What a Nanobody Needs to Grip a PTS EIIA Domain

A site that mixes nonpolar side chains with charged groups and exposed backbone poses two problems at once. Nonpolar surface has to be covered by something of matching shape, while any polar group that loses its water needs a new hydrogen-bonding partner. Our example is a PTS EIIA type-4 domain-containing protein from Tissierellales, possibly one domain of a larger chain, and the binder is a nanobody of 114 residues. Every effect on binding described here is estimated from modeled structures, and none has been tested by experiment.

Target: MVKLIITGHGRFSDGMLDGINFIMGIQKDIIKVEFNNIDLEIYSNKIEDIIKSSKEGTLIFTDIIGGTPFRISTILGMKYDNVYVVTGTNISMIIESIIKREVMPLKELVEQITNVGKNAVQVFDKKSIAEKSRNINNLN

Starting nanobody: QVQLVESGGGLVQAGGSLRLSCAASGSIANANLLGWYRQAPGKQRELVAAIARAGMIIYADSVKGRFTLSRDNAKNTVYLQMNSLKPEDTAVYYCNVRLEDSYWGQGTQVTVSS

A model of the two together, with the target as the first chain:
Amino acid sequence: MVKLIITGHGRFSDGMLDGINFIMGIQKDIIKVEFNNIDLEIYSNKIEDIIKSSKEGTLIFTDIIGGTPFRISTILGMKYDNVYVVTGTNISMIIESIIKREVMPLKELVEQITNVGKNAVQVFDKKSIAEKSRNINNLN
Amino acid sequence: QVQLVESGGGLVQAGGSLRLSCAASGSIANANLLGWYRQAPGKQRELVAAIARAGMIIYADSVKGRFTLSRDNAKNTVYLQMNSLKPEDTAVYYCNVRLEDSYWGQGTQVTVSS
């Protein structure tokens, strides 16, 4: 099974995994790795050990582009086959990967996850709702 | 270890309906994910519909409004009501139940003729 790593600054991975477990229940092969007051070599070795243990590939979710979790994950992704790194992670990306990782090639899954993540980012807009109500009434 | 047995497949004309059932040999009440996938000849297995533990239901875009996923925990059974069937729905339909491990049924053939 493709392994999922959730990693980021502070308790980012803890909060994401807690939310995932509440919504989905506990899922196998989802590992959190905190970047929180940790030696960089120890942190890098934790990520690398998970990558080495994965038989079917690894998908790494990082919090912010250009941060240390992203940079180390990208370096390791260049070193190993079938490792993909996603940044700017929201919970919808992780849920999508949990649902599809058993039936979809990892390369294709990563492309769908970026689209899912972008589409999940929305703003509630009172003006848009009011305009839709007037248009519905006019269209009758 | 959980065994899953699908039933309810068959041949149906376009516009018709089928109801698939998946009987589990053990409790599904605490399943983390459960639902249906399908595989047409020469294609990858794809999601049809799934229920997450907290009750969120996810449908593939191609089946929204036509298919309804449901469960009966007392009977340890997952259902897929398939209405307004199209030839493009022709596939082997697989039940999936995810507890600690992921369990798959053997599949049931659905064939929709025009």

Numbering runs sequentially along each chain and follows no antibody scheme. On the target, helical I23 and M24 lead into a loop from G25 to K28, and another helical stretch presents I95, I99, E102 and V103. The nanobody approaches with its three CDR loops and part of its framework. Changes always refer to the nanobody, and each round is compared with the baseline, the best design so far.

Round 1. With A54G in CDR2 and L99F in CDR3, predicted binding is weaker, and the baseline stays. A54 rests against target I23 and forms a backbone-to-backbone hydrogen bond with it, while the binder's L99 only grazes target I26. The variant has no reliable placement, so its contacts cannot be read. Glycine removes a methyl group and loosens the backbone, and phenylalanine adds bulk; either could be responsible.

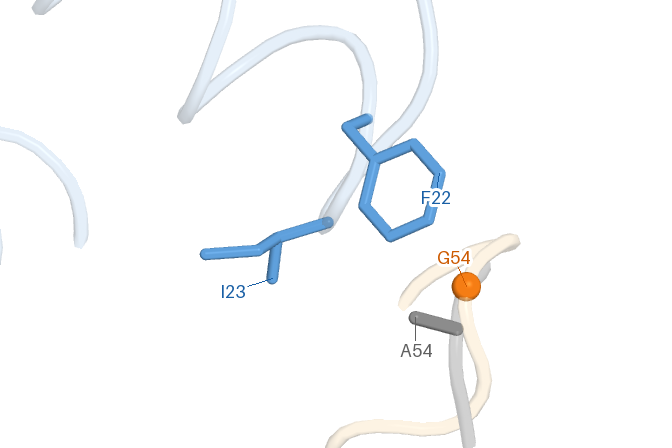
A54G beside target F22 and I23, with the old side chain in gray, the new in orange and target residues in blue. Only one of the repeated predictions is pictured each time, with dashes for its possible hydrogen bonds; the text goes by what most predictions agree on, which may be fewer bonds.

Round 2. A52G in CDR2 and S102H in CDR3 leave predicted binding about the same, and neither is kept. A52 lies against target M24, whereas glycine merely brushes I23 and M24. Histidine preserves the serine's hydrogen bond to target E102 and adds contact with that residue and M1. Framework Y37 gains packing with target I99, but framework W104 loses its hydrogen bond to E102. Gains and losses may simply cancel.

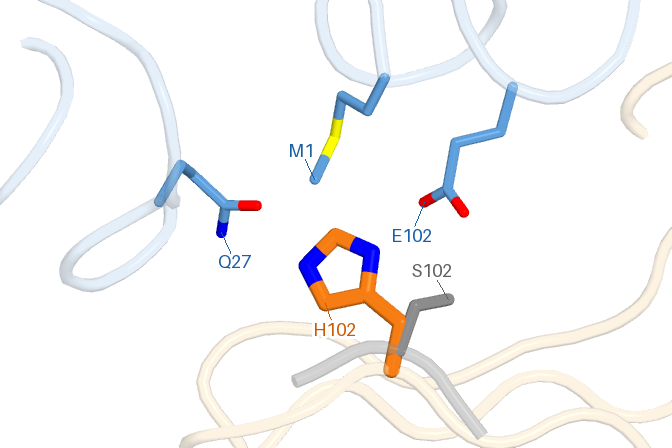
S102H with target M1, Q27 and E102.

Round 3. L33I in CDR1 and R53K in CDR2 are expected to help, and they enter the baseline. L33 contacts target I99, but isoleucine, which branches closer to the backbone, meets M24 instead. Lysine retains the arginine's backbone hydrogen bond to target I23 and its contact with G25, while giving up M24. The binder's M56 also gains contact with target I95. The nonpolar surfaces may now fit more closely, though neither change can be credited alone.

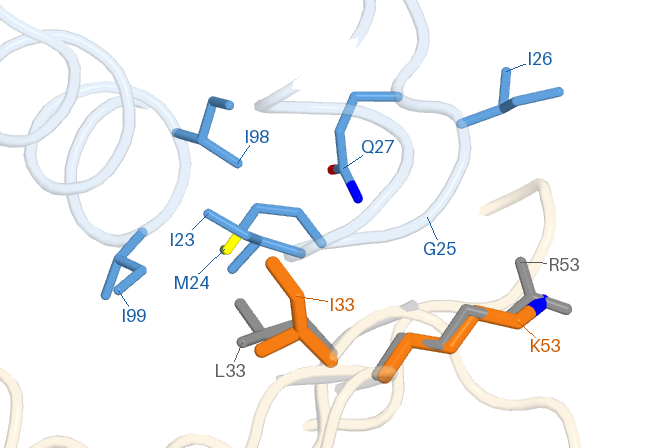
R53K and L33I among target I23 to Q27, I98 and I99.

Round 4. A52L in CDR2 and R98L in CDR3 give weaker predicted binding and are set aside. In this baseline A52 touches target I23 and M24; leucine touches only M24. R98 lies against target I99 and donates hydrogen bonds to the backbone of I98 and I99. Leucine has no side-chain donor and just skims Q27. The binder's N32 gains M24, but M56 loses I95 and W104 loses its hold on E102. Removing polar contacts without replacing them is a plausible cost.

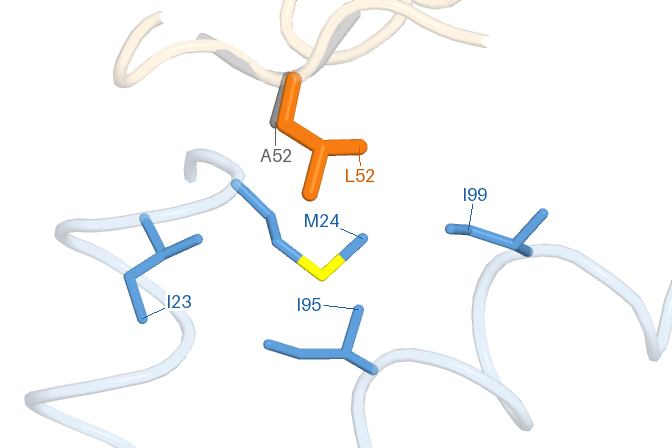
A52L with target I23, M24, I95 and I99.

Round 5. I33L in CDR1 and A54F in CDR2 are expected to hurt badly, so the baseline stands. No dependable pose remains to compare with I33 against target M24 and A54 against I23. A phenyl ring may be too large at a position whose backbone sits within hydrogen-bonding distance of the target, but the return to leucine at 33 could also contribute.

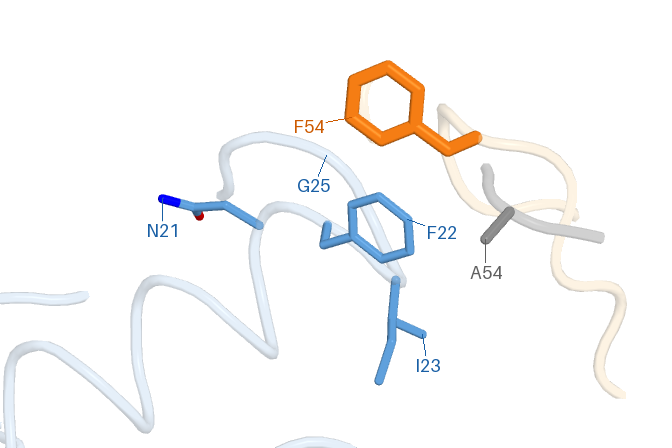
A54F with target N21, F22, I23 and G25.

Round 6. Under A54W in CDR2 and R98V in CDR3, predicted binding is far weaker, and both are dropped. Tryptophan puts the largest side chain where alanine nestles against target I23. Valine cannot reproduce the arginine's hydrogen bonds to the backbone of target I98 and I99. Crowding and lost bonding are both possible, but the complex is too uncertain to show either.

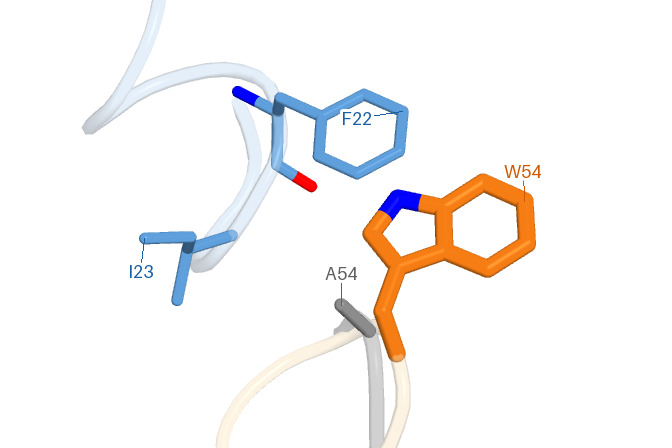
A54W next to target F22 and I23.

Round 7. N32E in CDR1 and E100Q in CDR3 make predicted binding much weaker and are discarded. N32 sits against target G25 and hydrogen-bonds to the backbone of I26, while E100 has only glancing contact with K28. The variant cannot be placed with confidence. Glutamate is longer than asparagine, is charged and lacks the amide donor, so it may suit this backbone poorly. Glutamine also removes a negative charge near the target lysine.

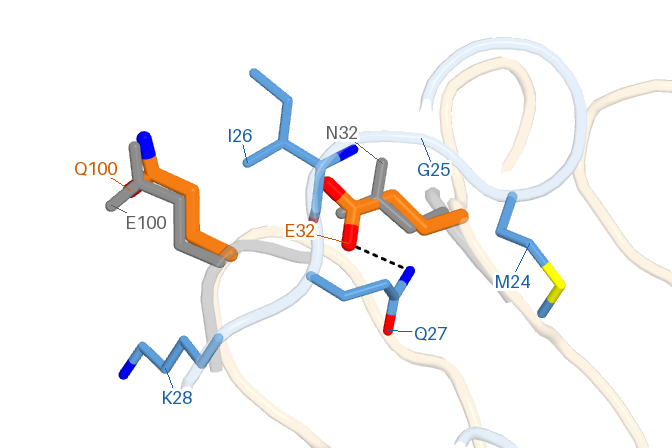
N32E and E100Q along the target segment from M24 to K28.

Round 8. I33V in CDR1 and I58W in CDR2 make no clear difference to predicted binding, and the baseline stays. Valine, branched like isoleucine, keeps the contact with target M24. Tryptophan retains the contact that I58 makes with target I99 and extends to I95, while the binder's M56 loses I95. The ring seems to take over a neighbor's job, which could explain why more bulk brings no net gain.

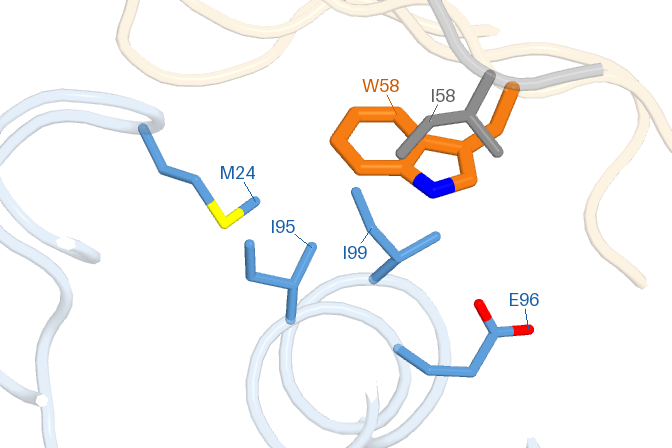
I58W with target M24, I95, E96 and I99.

Round 9. Predicted binding is far weaker with I33L in CDR1 and K53T in CDR2, and neither is retained. In the baseline, I33 meets target M24, and K53 touches G25 while bonding through its backbone to I23. The variant yields no trustworthy arrangement. Threonine branches next to the backbone and might disturb that bond, although its effect cannot be separated from the leucine's.

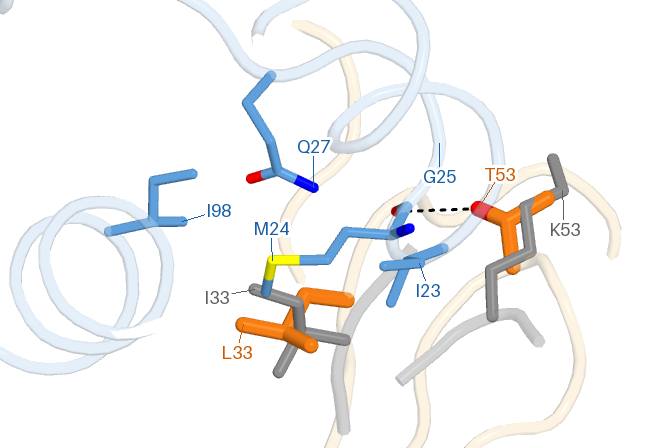
K53T and I33L with target I23, M24, G25, Q27 and I98.

Round 10. A54L in CDR2 and R98W in CDR3 are expected to hurt severely, leaving the baseline in place. Leucine enlarges the small residue against target I23, and tryptophan substitutes a rigid ring for the flexible arginine that reaches the backbone of I98 and I99. The model finds no convincing pose. The result is consistent with limited room at 54, without proving it.

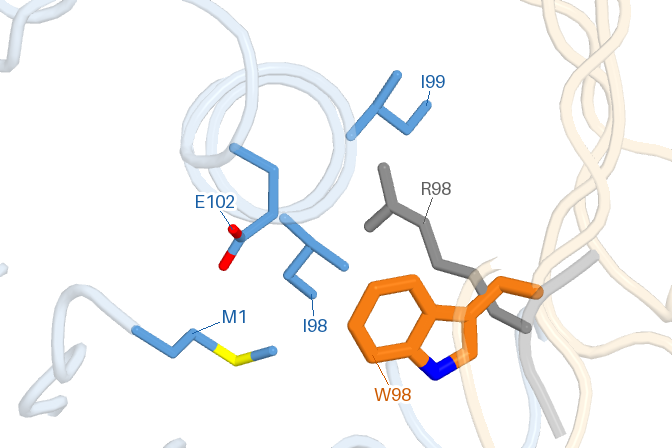
R98W with target M1, I98, I99 and E102.

Round 11. N32I and I33L, neighbors in CDR1, weaken predicted binding greatly and are not kept. Isoleucine removes the amide of N32, which hydrogen-bonds to target I26, and leucine reshapes the side chain facing M24. The new contacts are unknown because the placement is unreliable. I33L has now appeared in several poor variants, but always with another change, and the starting design does adopt a pose with leucine there.

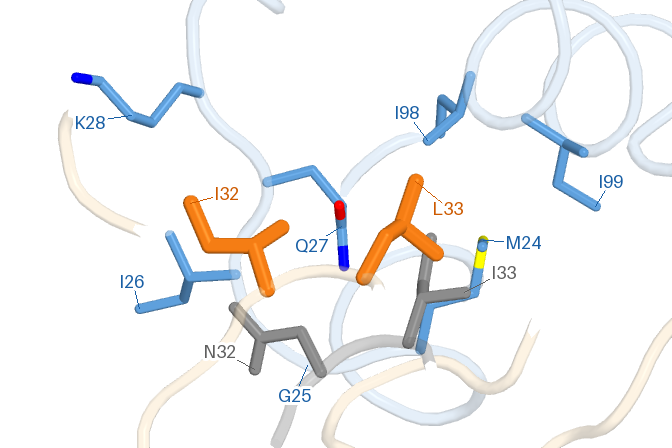
N32I and I33L with target M24 to K28, I98 and I99.

Round 12. With M56Y in CDR2 and I58L close by, predicted binding is stronger, and the pair joins the baseline. Tyrosine keeps the methionine's contact with target I95. Leucine keeps the isoleucine's contact with target I99 and also reaches E96, while the binder's N32 gains M24. The pair probably covers this largely nonpolar helix face more fully, though the share of each change is unknown.

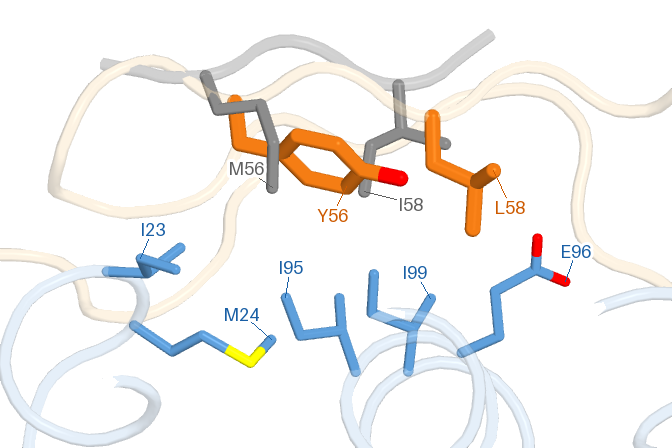
I58L and M56Y with target I23, M24, I95, E96 and I99.

Round 13. A52L in CDR2 and R98Q in CDR3 are expected to help, and both are carried forward. Leucine, like alanine, contacts target I23 and M24, but offers more nonpolar surface. R98 in the outgoing baseline hydrogen-bonds to the backbone of target I98 and I99, lies against I99 and E102, and forms a salt bridge with E102. Glutamine exchanges all this for a hydrogen bond to Q27. Framework Q44 gains a hydrogen bond to target E108, while the binder's L47, Y56 and L58 lose contact with K100, I95 and E96, respectively. With so much lost, the contacts do not fully explain the gain. Round 4 also includes A52L, which suggests that glutamine suits 98 better than leucine does, although the baselines differ at 56 and 58.

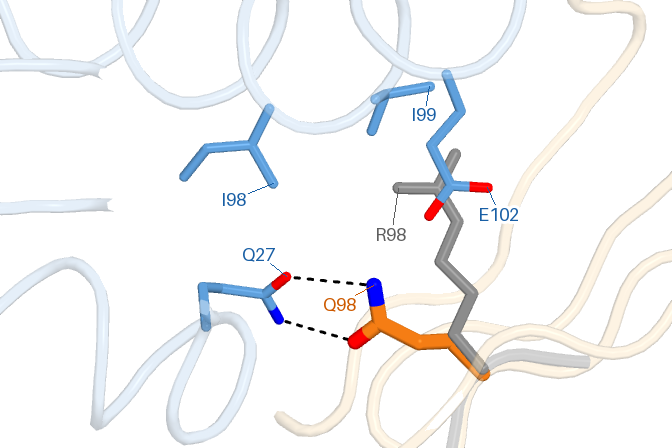
R98Q with target Q27, I98, I99 and E102.

Round 14. K53R and Y56I, both in CDR2, leave predicted binding essentially level and are not adopted. Arginine matches lysine, bonding through its backbone to target I23 and lying against M24. At 56, tyrosine and isoleucine alike only graze I23. Similar contacts fit the similar outcome.

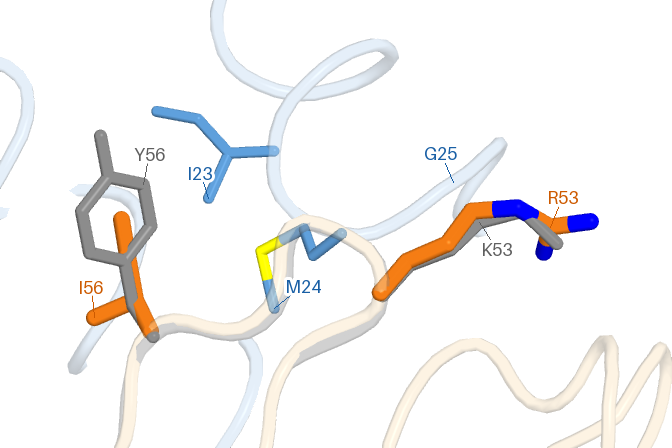
K53R and Y56I with target I23, M24 and G25.

Round 15. N32M in CDR1 and A54T in CDR2 produce far weaker predicted binding, so the baseline holds. Methionine still covers target M24 and G25 but loses the asparagine's hydrogen bond to the I26 backbone. Threonine retains the alanine's packing and backbone bond with I23 and adds contact with F22. The missing hydrogen bond is the visible loss and a reasonable suspect, though threonine may also strain a close fit.

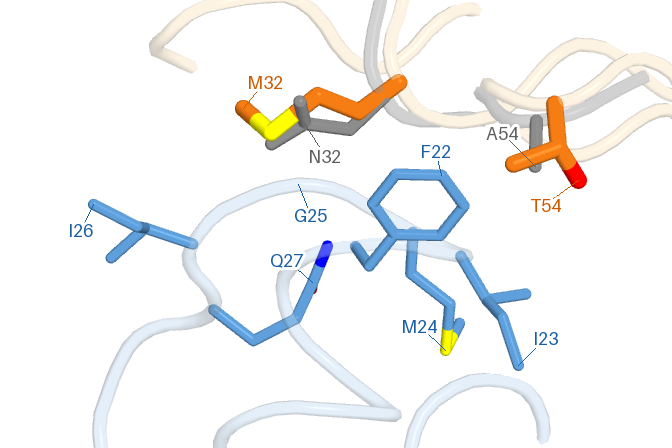
N32M and A54T along the target segment from F22 to Q27.

Round 16. Y56I in CDR2 and D101T in CDR3 have little effect on predicted binding, and the baseline is unchanged. Isoleucine settles against target I23, which tyrosine hardly reaches. Threonine gives up the aspartate's salt bridge and stays only loosely in touch with target K28, but the backbone of the binder's E100 gains a hydrogen bond to that lysine. These new contacts may offset the lost charge pair.

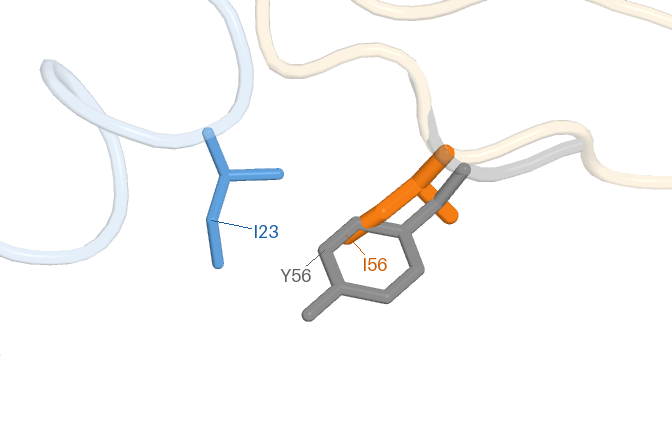
Y56I beside target I23.

Round 17. K53M in CDR2 and E100W in CDR3 are expected to hurt, and both are left behind. Methionine keeps the lysine's backbone bond to target I23 and its contact with M24, and adds G25. Tryptophan lies against target K28, which glutamate only skims. Contact increases, so packing alone does not explain the result. Replacing charged residues with nonpolar ones may cost favorable electrostatics or solvation.

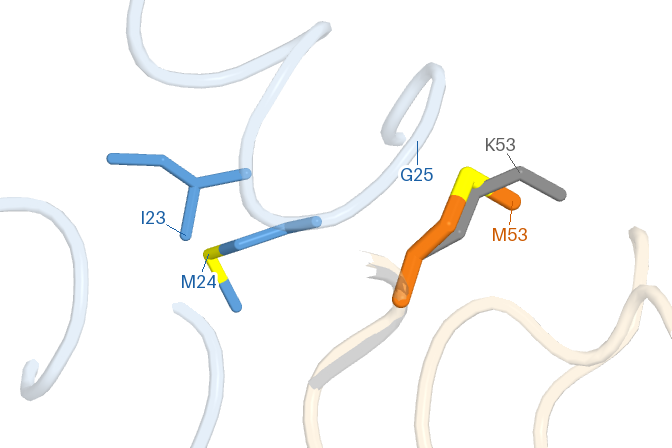
K53M with target I23, M24 and G25.

Round 18. After D101N and S102T in CDR3, predicted binding is about the same, and neither is kept. Asparagine turns the salt bridge with target K28 into a hydrogen bond, and the backbone of the binder's E100 gains a bond to K28. Threonine loses the serine's hydrogen bond to target E102 and makes only slight contact there. This polar edge appears able to trade one interaction for another.

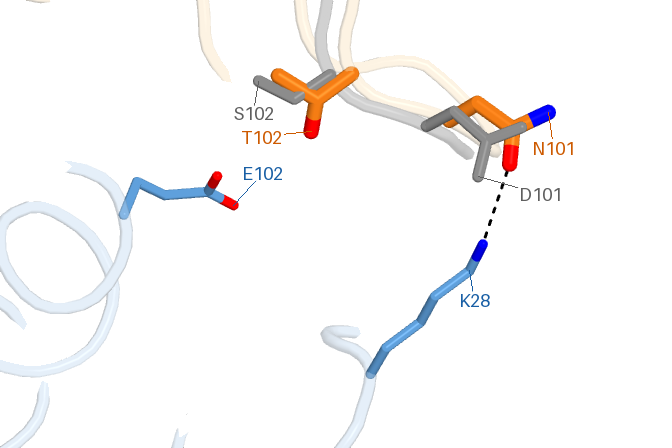
D101N and S102T with target K28 and E102.

The best design is the baseline set in round 13, carrying L33I, A52L, R53K, M56Y, I58L and R98Q. Its predicted binding is far stronger than that of the starting nanobody, and the modeled interface is moderately confident.

Final nanobody: QVQLVESGGGLVQAGGSLRLSCAASGSIANANILGWYRQAPGKQRELVAAILKAGYILYADSVKGRFTLSRDNAKNTVYLQMNSLKPEDTAVYYCNVQLEDSYWGQGTQVTVSS

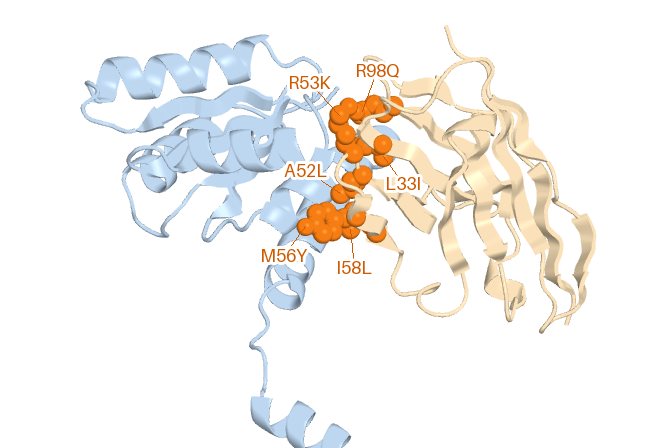
The whole final complex, with the target in pale blue, the binder in pale orange and side chains that differ from the start as orange spheres.

The predictions favor a binder that covers target I23 and M24 with aliphatic side chains while hydrogen-bonding to the nearby backbone. That means isoleucine or perhaps valine at binder position 33, leucine at 52 when paired with glutamine at 98, and alanine at 54. Lysine or arginine suits 53, whose backbone joins that of 54 in bonding to I23. Asparagine at 32 satisfies the backbone of target I26, and glutamine at 98 meets Q27. The framework carries the rest, with L47 against target I99, Y37, R45 and W104 around V103, and Q44 reaching P105 and E108.

The predictions are more permissive at binder positions 56 and 58, which accept several hydrophobic or aromatic side chains, and at 101 and 102, which accept several polar ones facing target K28 and E102. They argue against replacing N32 or A54, returning to leucine at 33, placing hydrophobic residues at 98, or removing the charges at 53 and 100. Because every change is made as part of a pair, these cautions describe recurring patterns and do not isolate single residues.